# Edits to a minibinder against a DUF3224 protein

A single glutamate was the only acidic residue at the binding site on the DUF3224 domain-containing protein of Marnyiella aurantia, a surface of partly hydrophobic strands and polar loops. An 88-residue helical minibinder was edited against it, each candidate being made from, and compared with, the running best. All structures and binding effects were computed, and none was tested experimentally.

Target sequence: MLAQNNFKDKISLLLLFICSLSFSQSVDLSAVWINGGQYYEGKINTGTDLKLYITHSSQSTEADLVYNVAGYSTVRTNATPFNGVITITGQKKTKSEVIITGHYSLSEEGAGRHSGAFKGDLTGFIAVNDLGNPTGDHQTSFSGSWQSRDATLLFKTNWKNK

Starting binder: NSVEEAIEKLMDYAAAFLKDGDESYDELAENFDDGELAEALRKAKENGIDLSEIVDRLRELAKNSPNRELLLDIVNFIKEFMAEEAQQ

Folding the sequences together gives this model.
Amino acid sequence: MLAQNNFKDKISLLLLFICSLSFSQSVDLSAVWINGGQYYEGKINTGTDLKLYITHSSQSTEADLVYNVAGYSTVRTNATPFNGVITITGQKKTKSEVIITGHYSLSEEGAGRHSGAFKGDLTGFIAVNDLGNPTGDHQTSFSGSWQSRDATLLFKTNWKNK
Amino acid sequence: NSVEEAIEKLMDYAAAFLKDGDESYDELAENFDDGELAEALRKAKENGIDLSEIVDRLRELAKNSPNRELLLDIVNFIKEFMAEEAQQ
Repeated sequence: MLAQNNFKDKISLLLLFICSLSFSQSVDLSAVWINGGQYYEGKINTGTDLKLYITHSSQSTEADLVYNVAGYSTVRTNATPFNGVITITGQKKTKSEVIITGHYSLSEEGAGRHSGAFKGDLTGFIAVNDLGNPTGDHQTSFSGSWQSRDATLLFKTNWKNK
Repeated sequence: NSVEEAIEKLMDYAAAFLKDGDESYDELAENFDDGELAEALRKAKENGIDLSEIVDRLRELAKNSPNRELLLDIVNFIKEFMAEEAQQ
């Protein structure tokens, strides 16, 4: 029956199409931001050491390129909790790597001039396996500013994973 | 340029001090004797850096800086430091 063979061919093409769609699903980068539990090393202004930890990270259920993050930043002896968002604005995929660009906005808890927001741009180079999943080998870099809640202070910031 | 390097260090001390939980620019000035800012100024003077030039540069930066209040408070602190040093 030639119709049986044509039906199997159409089912095979449909399965290949479905597999292609499943394979092309967006990569969940939430674990990348956690950075294996390690801090990001950086600076506020030019010489003031900043350590930043992302302790929670989840992909938004409403937008695949948006990540809700939380953690804390440390300067000298003070640790300041934050909540925020990382938004991917660009992706380029190769066989073994995803190159990303995006924005971040991290809002610190508290009042006064010790508390404010980190905002800026990020770039990332993320190694992926044959299934397109992150392998744990990545480089991420964040560059922008910290502004106090009352907007009377504005310092340049940068940090990157170790 | 050693003046510009000193200004960067002054801004780093101020950023760390304000982010480390202290709220007041006045506390920068009140820590004159044992404060990190006063020690940085003593080192700069020992290395031959002209504190008057730092004041002039900070005033110029403050004209268009989002940190204008901080920069002018640092200027006042340096001027008081210079006045006390001149009377010793």

## 1. Candidate D12N

Binder D12, in helix 1, hydrogen-bonded along target residues N45 to T48. With asparagine there, the modelled interface improved, and the edit was kept. N12 preserved those bonds and added one to the T46 side chain, plausibly because an amide can donate hydrogen bonds as well as accept them.

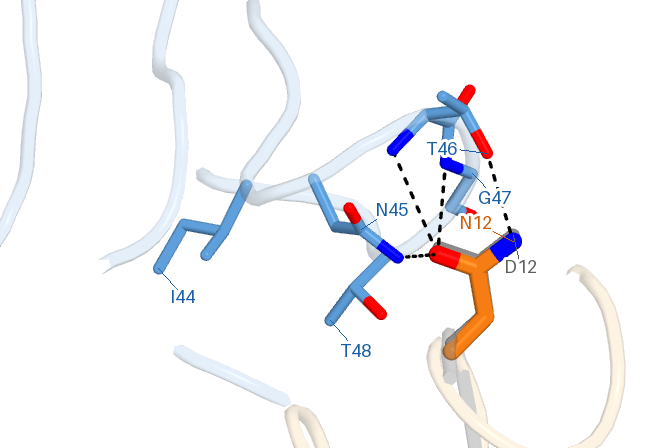
D12N beside target I44 to T48, with the old side chain gray, the new one orange and target residues blue. Only one of the repeated predictions is pictured each time, with dashes for its possible hydrogen bonds; the description keeps to bonds found in a majority of the models.

## 2. Candidate E8Q

Binder E8, a turn earlier, lay against target T46 and hydrogen-bonded to it. The edit brought a large predicted loss. The binder could no longer be placed reliably; since glutamine is similar in size, the charge may have mattered.

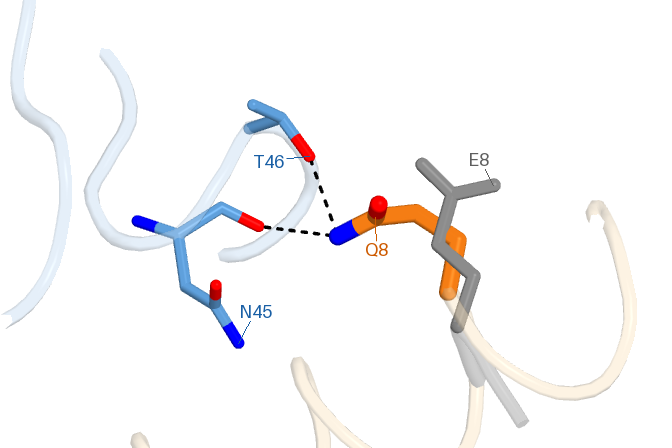
E8Q beside target N45 and T46.

## 3. Candidate A16I

Binder A16, in helix 1, touched target R76. The modelled interface deteriorated. Isoleucine also reached target T48, but binder D20 lost its bond to the target T77 backbone, suggesting that the β-branched side chain crowded this loop.

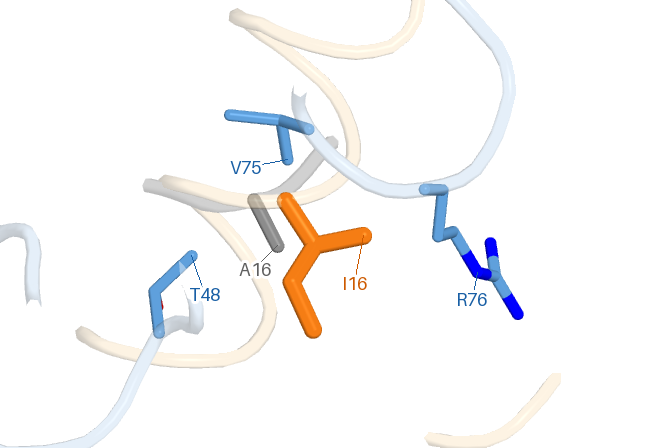
A16I with target T48, V75 and R76.

## 4. Candidate L18I/D22A

Binder L18, in helix 1, rested on target L153, while loop residue D22 had no lasting partner. The pair gave a large predicted gain and was carried forward. I18 contacted both target L153 and R113, A22 stayed unengaged, and binder E69 lost its salt bridge to R113. Better packing may have contributed, but neither edit was tried alone.

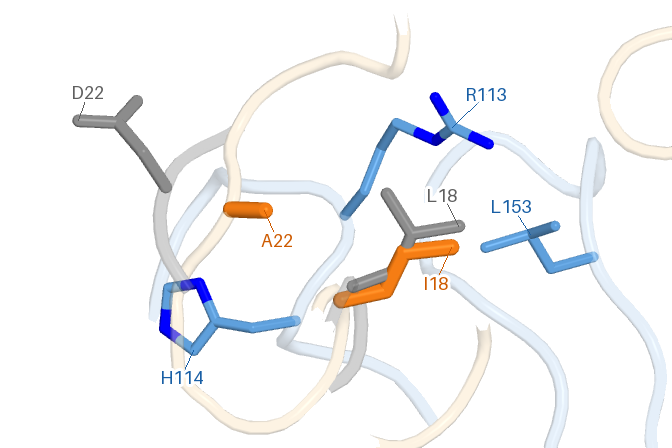
L18I/D22A with target R113, H114 and L153.

## 5. Candidate D20Y/N67D

Binder D20 formed a salt bridge with target R76 and hydrogen bonds with T77 and N78; binder loop residue N67 bonded to the target L154 backbone. The modelled interface deteriorated sharply. No dependable complex emerged, perhaps because tyrosine removed a paired charge and aspartate removed a hydrogen-bond donor.

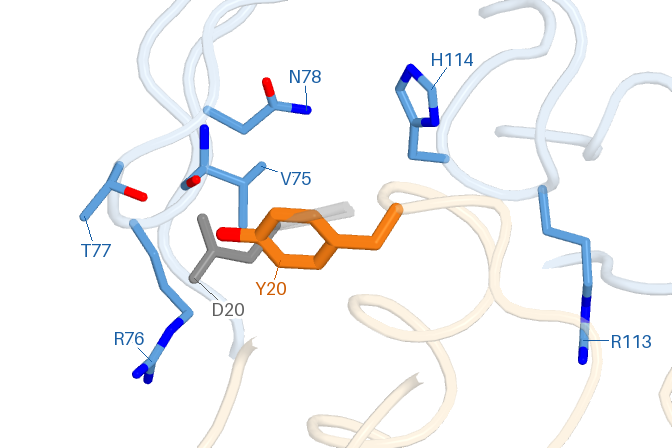
D20Y, overlaid on the earlier design's pose, near target R76, T77 and N78.

## 6. Candidate E8D/N67H

Binder E8 leaned on target T46, and binder N67 held the target L154 backbone. A large predicted loss followed, leaving the binder's position uncertain. Aspartate may have been too short, or histidine poorly shaped for the backbone bond.

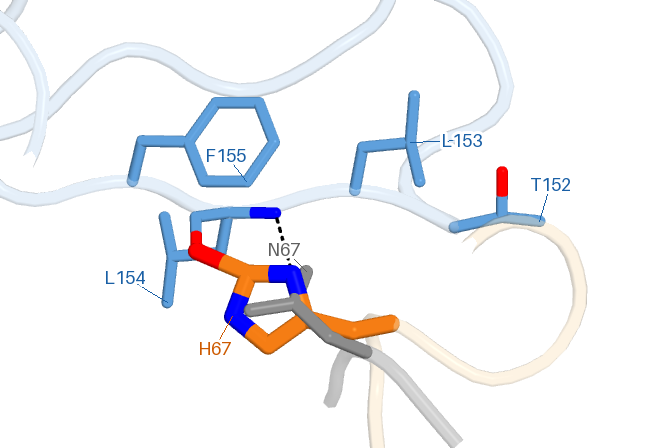
N67H beside target T152 to F155.

## 7. Candidate K19H/S24Q

Binder K19, in helix 1, lay against target I44, V75 and W146, paired with E108 and bonded to the H114 backbone. Binder S24, in a loop, only grazed target R113. The predicted loss was large, with no trustworthy placement. Histidine, shorter and mostly neutral, probably could not replace lysine, although S24Q may have contributed.

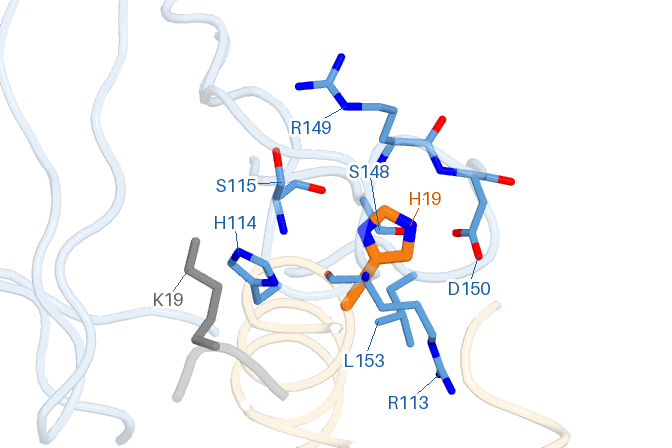
K19H, overlaid on the earlier design's pose, near target R113, H114 and L153.

## 8. Candidate M11E/D20E

In helix 1, binder M11 contacted target F155, and binder D20 engaged target R76 to N78. The modelled interface deteriorated greatly. E11 left F155 and merely brushed target N45, while E20 kept the salt bridge but lost the bonds to the T77 and N78 backbones. The longer acid may have fitted that loop poorly.

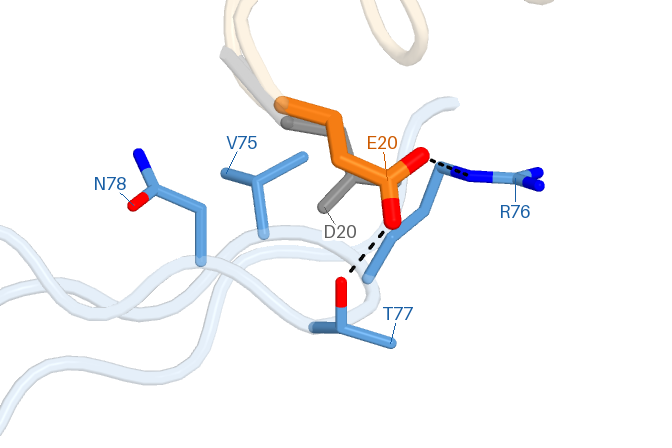
D20E beside target V75 to N78.

## 9. Candidate A15R/E23S

Binder A15, in helix 1, faced target F155, and binder loop residue E23 touched target G112. The result was a large predicted loss, without a settled binding position. Arginine was probably too long and polar beside F155, though its effect was not isolated.

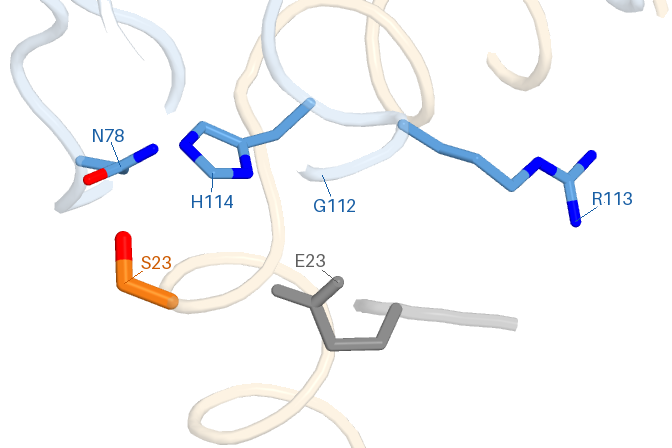
E23S, overlaid on the earlier design's pose, near target G112, R113 and H114.

## 10. Candidate N67G

Binder N67, hydrogen-bonded to the target L154 backbone, was edited alone. The modelled interface deteriorated severely, and no reliable arrangement was found. Glycine has no side chain to make that bond and may also have loosened the binder loop.

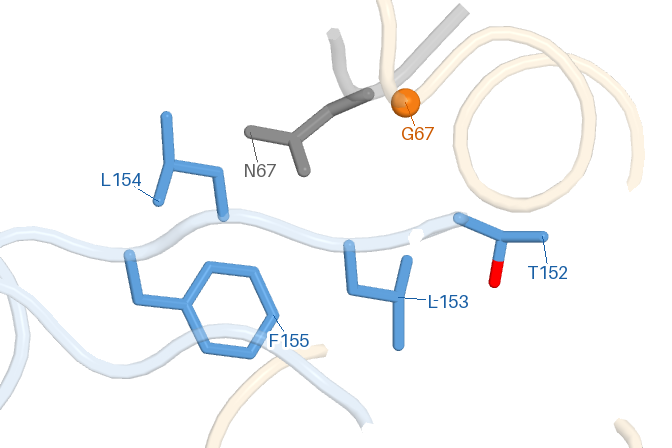
N67G beside target T152 to F155.

## 11. Candidate A15S/E36Q

Binder A15 touched target F155, and binder E36, in helix 3, formed a salt bridge with target R76. The pair produced a predicted loss. S15 gained hydrogen bonds to target N45 and T48, but binder N12 lost its bond to N45, and Q36 disengaged. Either competition for N45 or the missing charge could have been responsible.

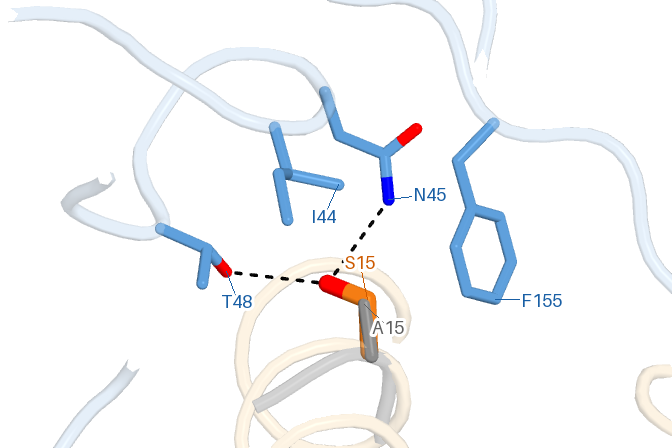
A15S among target I44, N45, T48 and F155.

## 12. Candidate E8R/L70V

Binder E8 met target T46, while binder L70, in helix 5, spanned target L153 and F155. The predicted loss was large. R8 found no stable partner, and the shorter V70 reached only L153. Charge reversal, reduced packing or both may have been costly.

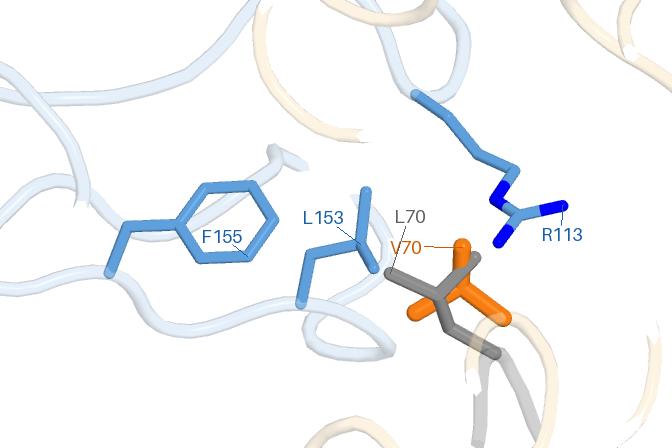
L70V with target R113, L153 and F155.

## 13. Candidate K19N

Binder K19 linked target I44, V75 and W146 with E108 and H114. With this edit alone, the modelled interface deteriorated markedly. N19 retained only its backbone bond to target N78, and binder A16 and D20 lost packing against target R76. The site apparently needed lysine's combination of a long hydrocarbon stem and a positive tip.

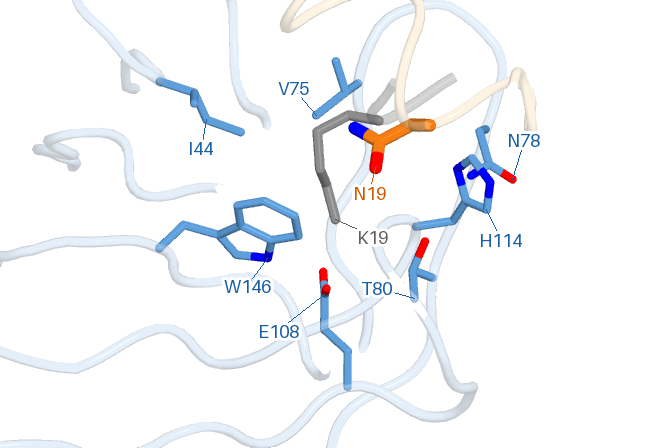
K19N among target I44, V75, E108, H114 and W146.

## 14. Candidate E23Q/N67F

Binder E23 touched target G112, and binder N67 bonded to the target L154 backbone. A large predicted loss resulted, and the complex was poorly defined. Phenylalanine cannot supply that hydrogen bond, a likely cause given N67G, although E23Q was not tested separately.

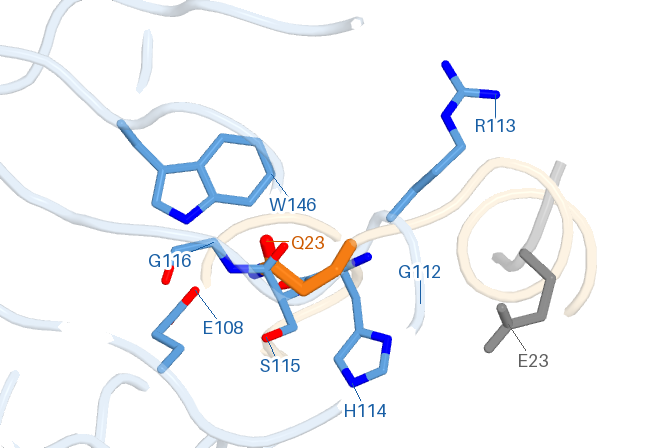
E23Q, overlaid on the earlier design's pose, near target G112, R113 and H114.

## 15. Candidate M11A

Binder M11 lay against the aromatic target residue F155. The modelled interface deteriorated substantially. A11 no longer reached it, and binder N12 lost bonds to target N45 and the G47 backbone. Methionine may have helped seat the neighbouring polar contacts.

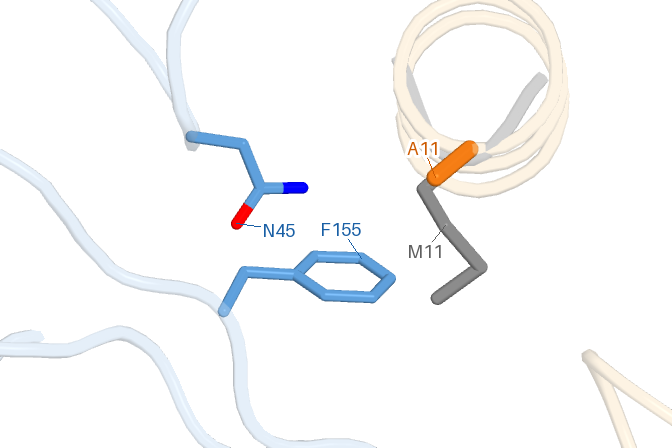
M11A with target N45 and F155.

## 16. Candidate A15V/A16M

Binder A15 and A16 touched target F155 and R76, respectively. The modelled interface improved, and both edits entered the running best. V15 added target I44 and T48, and M16 added T48, although binder E36 lost its salt bridge to R76. The pair probably filled spare space, with flexible methionine perhaps fitting where isoleucine had not; their separate contributions remained unknown.

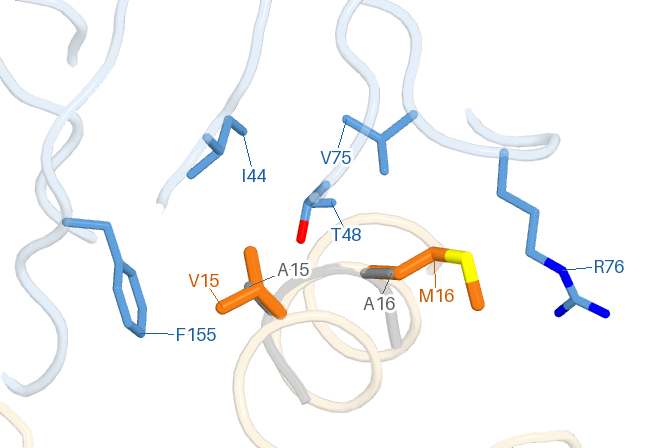
A15V/A16M among target I44, T48, V75, R76 and F155.

## 17. Candidate K19P/E23D

Binder K19 still paired with target E108 beside W146, and binder E23 now hydrogen-bonded to target R113 and H114. The edits caused a large predicted loss, with no credible docking. Proline removed the charge and may have distorted helix 1, while aspartate shortened the loop's reach.

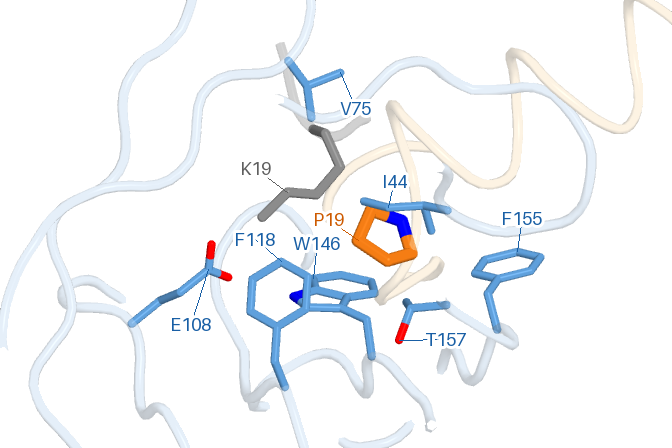
K19P, overlaid on the earlier design's pose, near target I44, V75, E108 and W146.

## 18. Candidate M11E/A38P

Binder M11 contacted target F155, whereas binder A38, in helix 3, had no regular contact. The modelled interface was essentially unchanged in quality, and the running best stood. E11 only skimmed target N45, P38 remained unengaged, and binder L70 regained F155, possibly compensating. This hinted that D20E drove the loss in candidate 8, although the surrounding sequences differed.

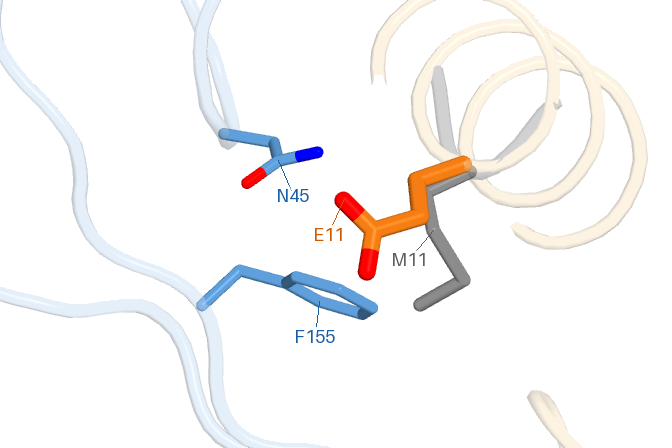
M11E with target N45 and F155.

## The overall best and the target's preferences

Candidate 16, carrying D12N/A15V/A16M/L18I/D22A, was the overall best, with a confidently modelled interface and a large predicted gain over the start.

Final binder: NSVEEAIEKLMNYAVMFIKDGAESYDELAENFDDGELAEALRKAKENGIDLSEIVDRLRELAKNSPNRELLLDIVNFIKEFMAEEAQQ

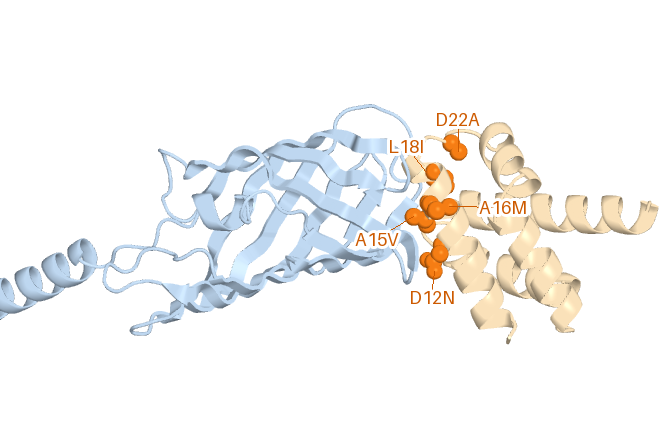
The final complex, with the target pale blue, the binder pale orange and side chains that differ from the start as orange spheres.

The predictions favored an interface carried by binder helix 1. Its preferred polar contacts were lysine at 19, reaching across target I44, V75 and W146 to E108; aspartate at 20, against target R76 to N78; asparagine at 12, along target N45 to T48; and glutamate at 8, by target T46. Outside this helix, they favored asparagine at 67 for the target L154 backbone.

Nonpolar packing was best modelled with binder V15 and M16 around target T48, I18 on target L153 and R113, and M11 on target F155, although the first three arrived only in paired edits.

Single edits argued against shortening binder K19, neutralizing E8, removing the N67 side chain, cutting M11 to alanine or placing isoleucine at 16. Less directly, paired edits disfavored replacing D20 or putting a polar or charged side chain at 15, whereas glutamate at 11 was tolerated in one setting.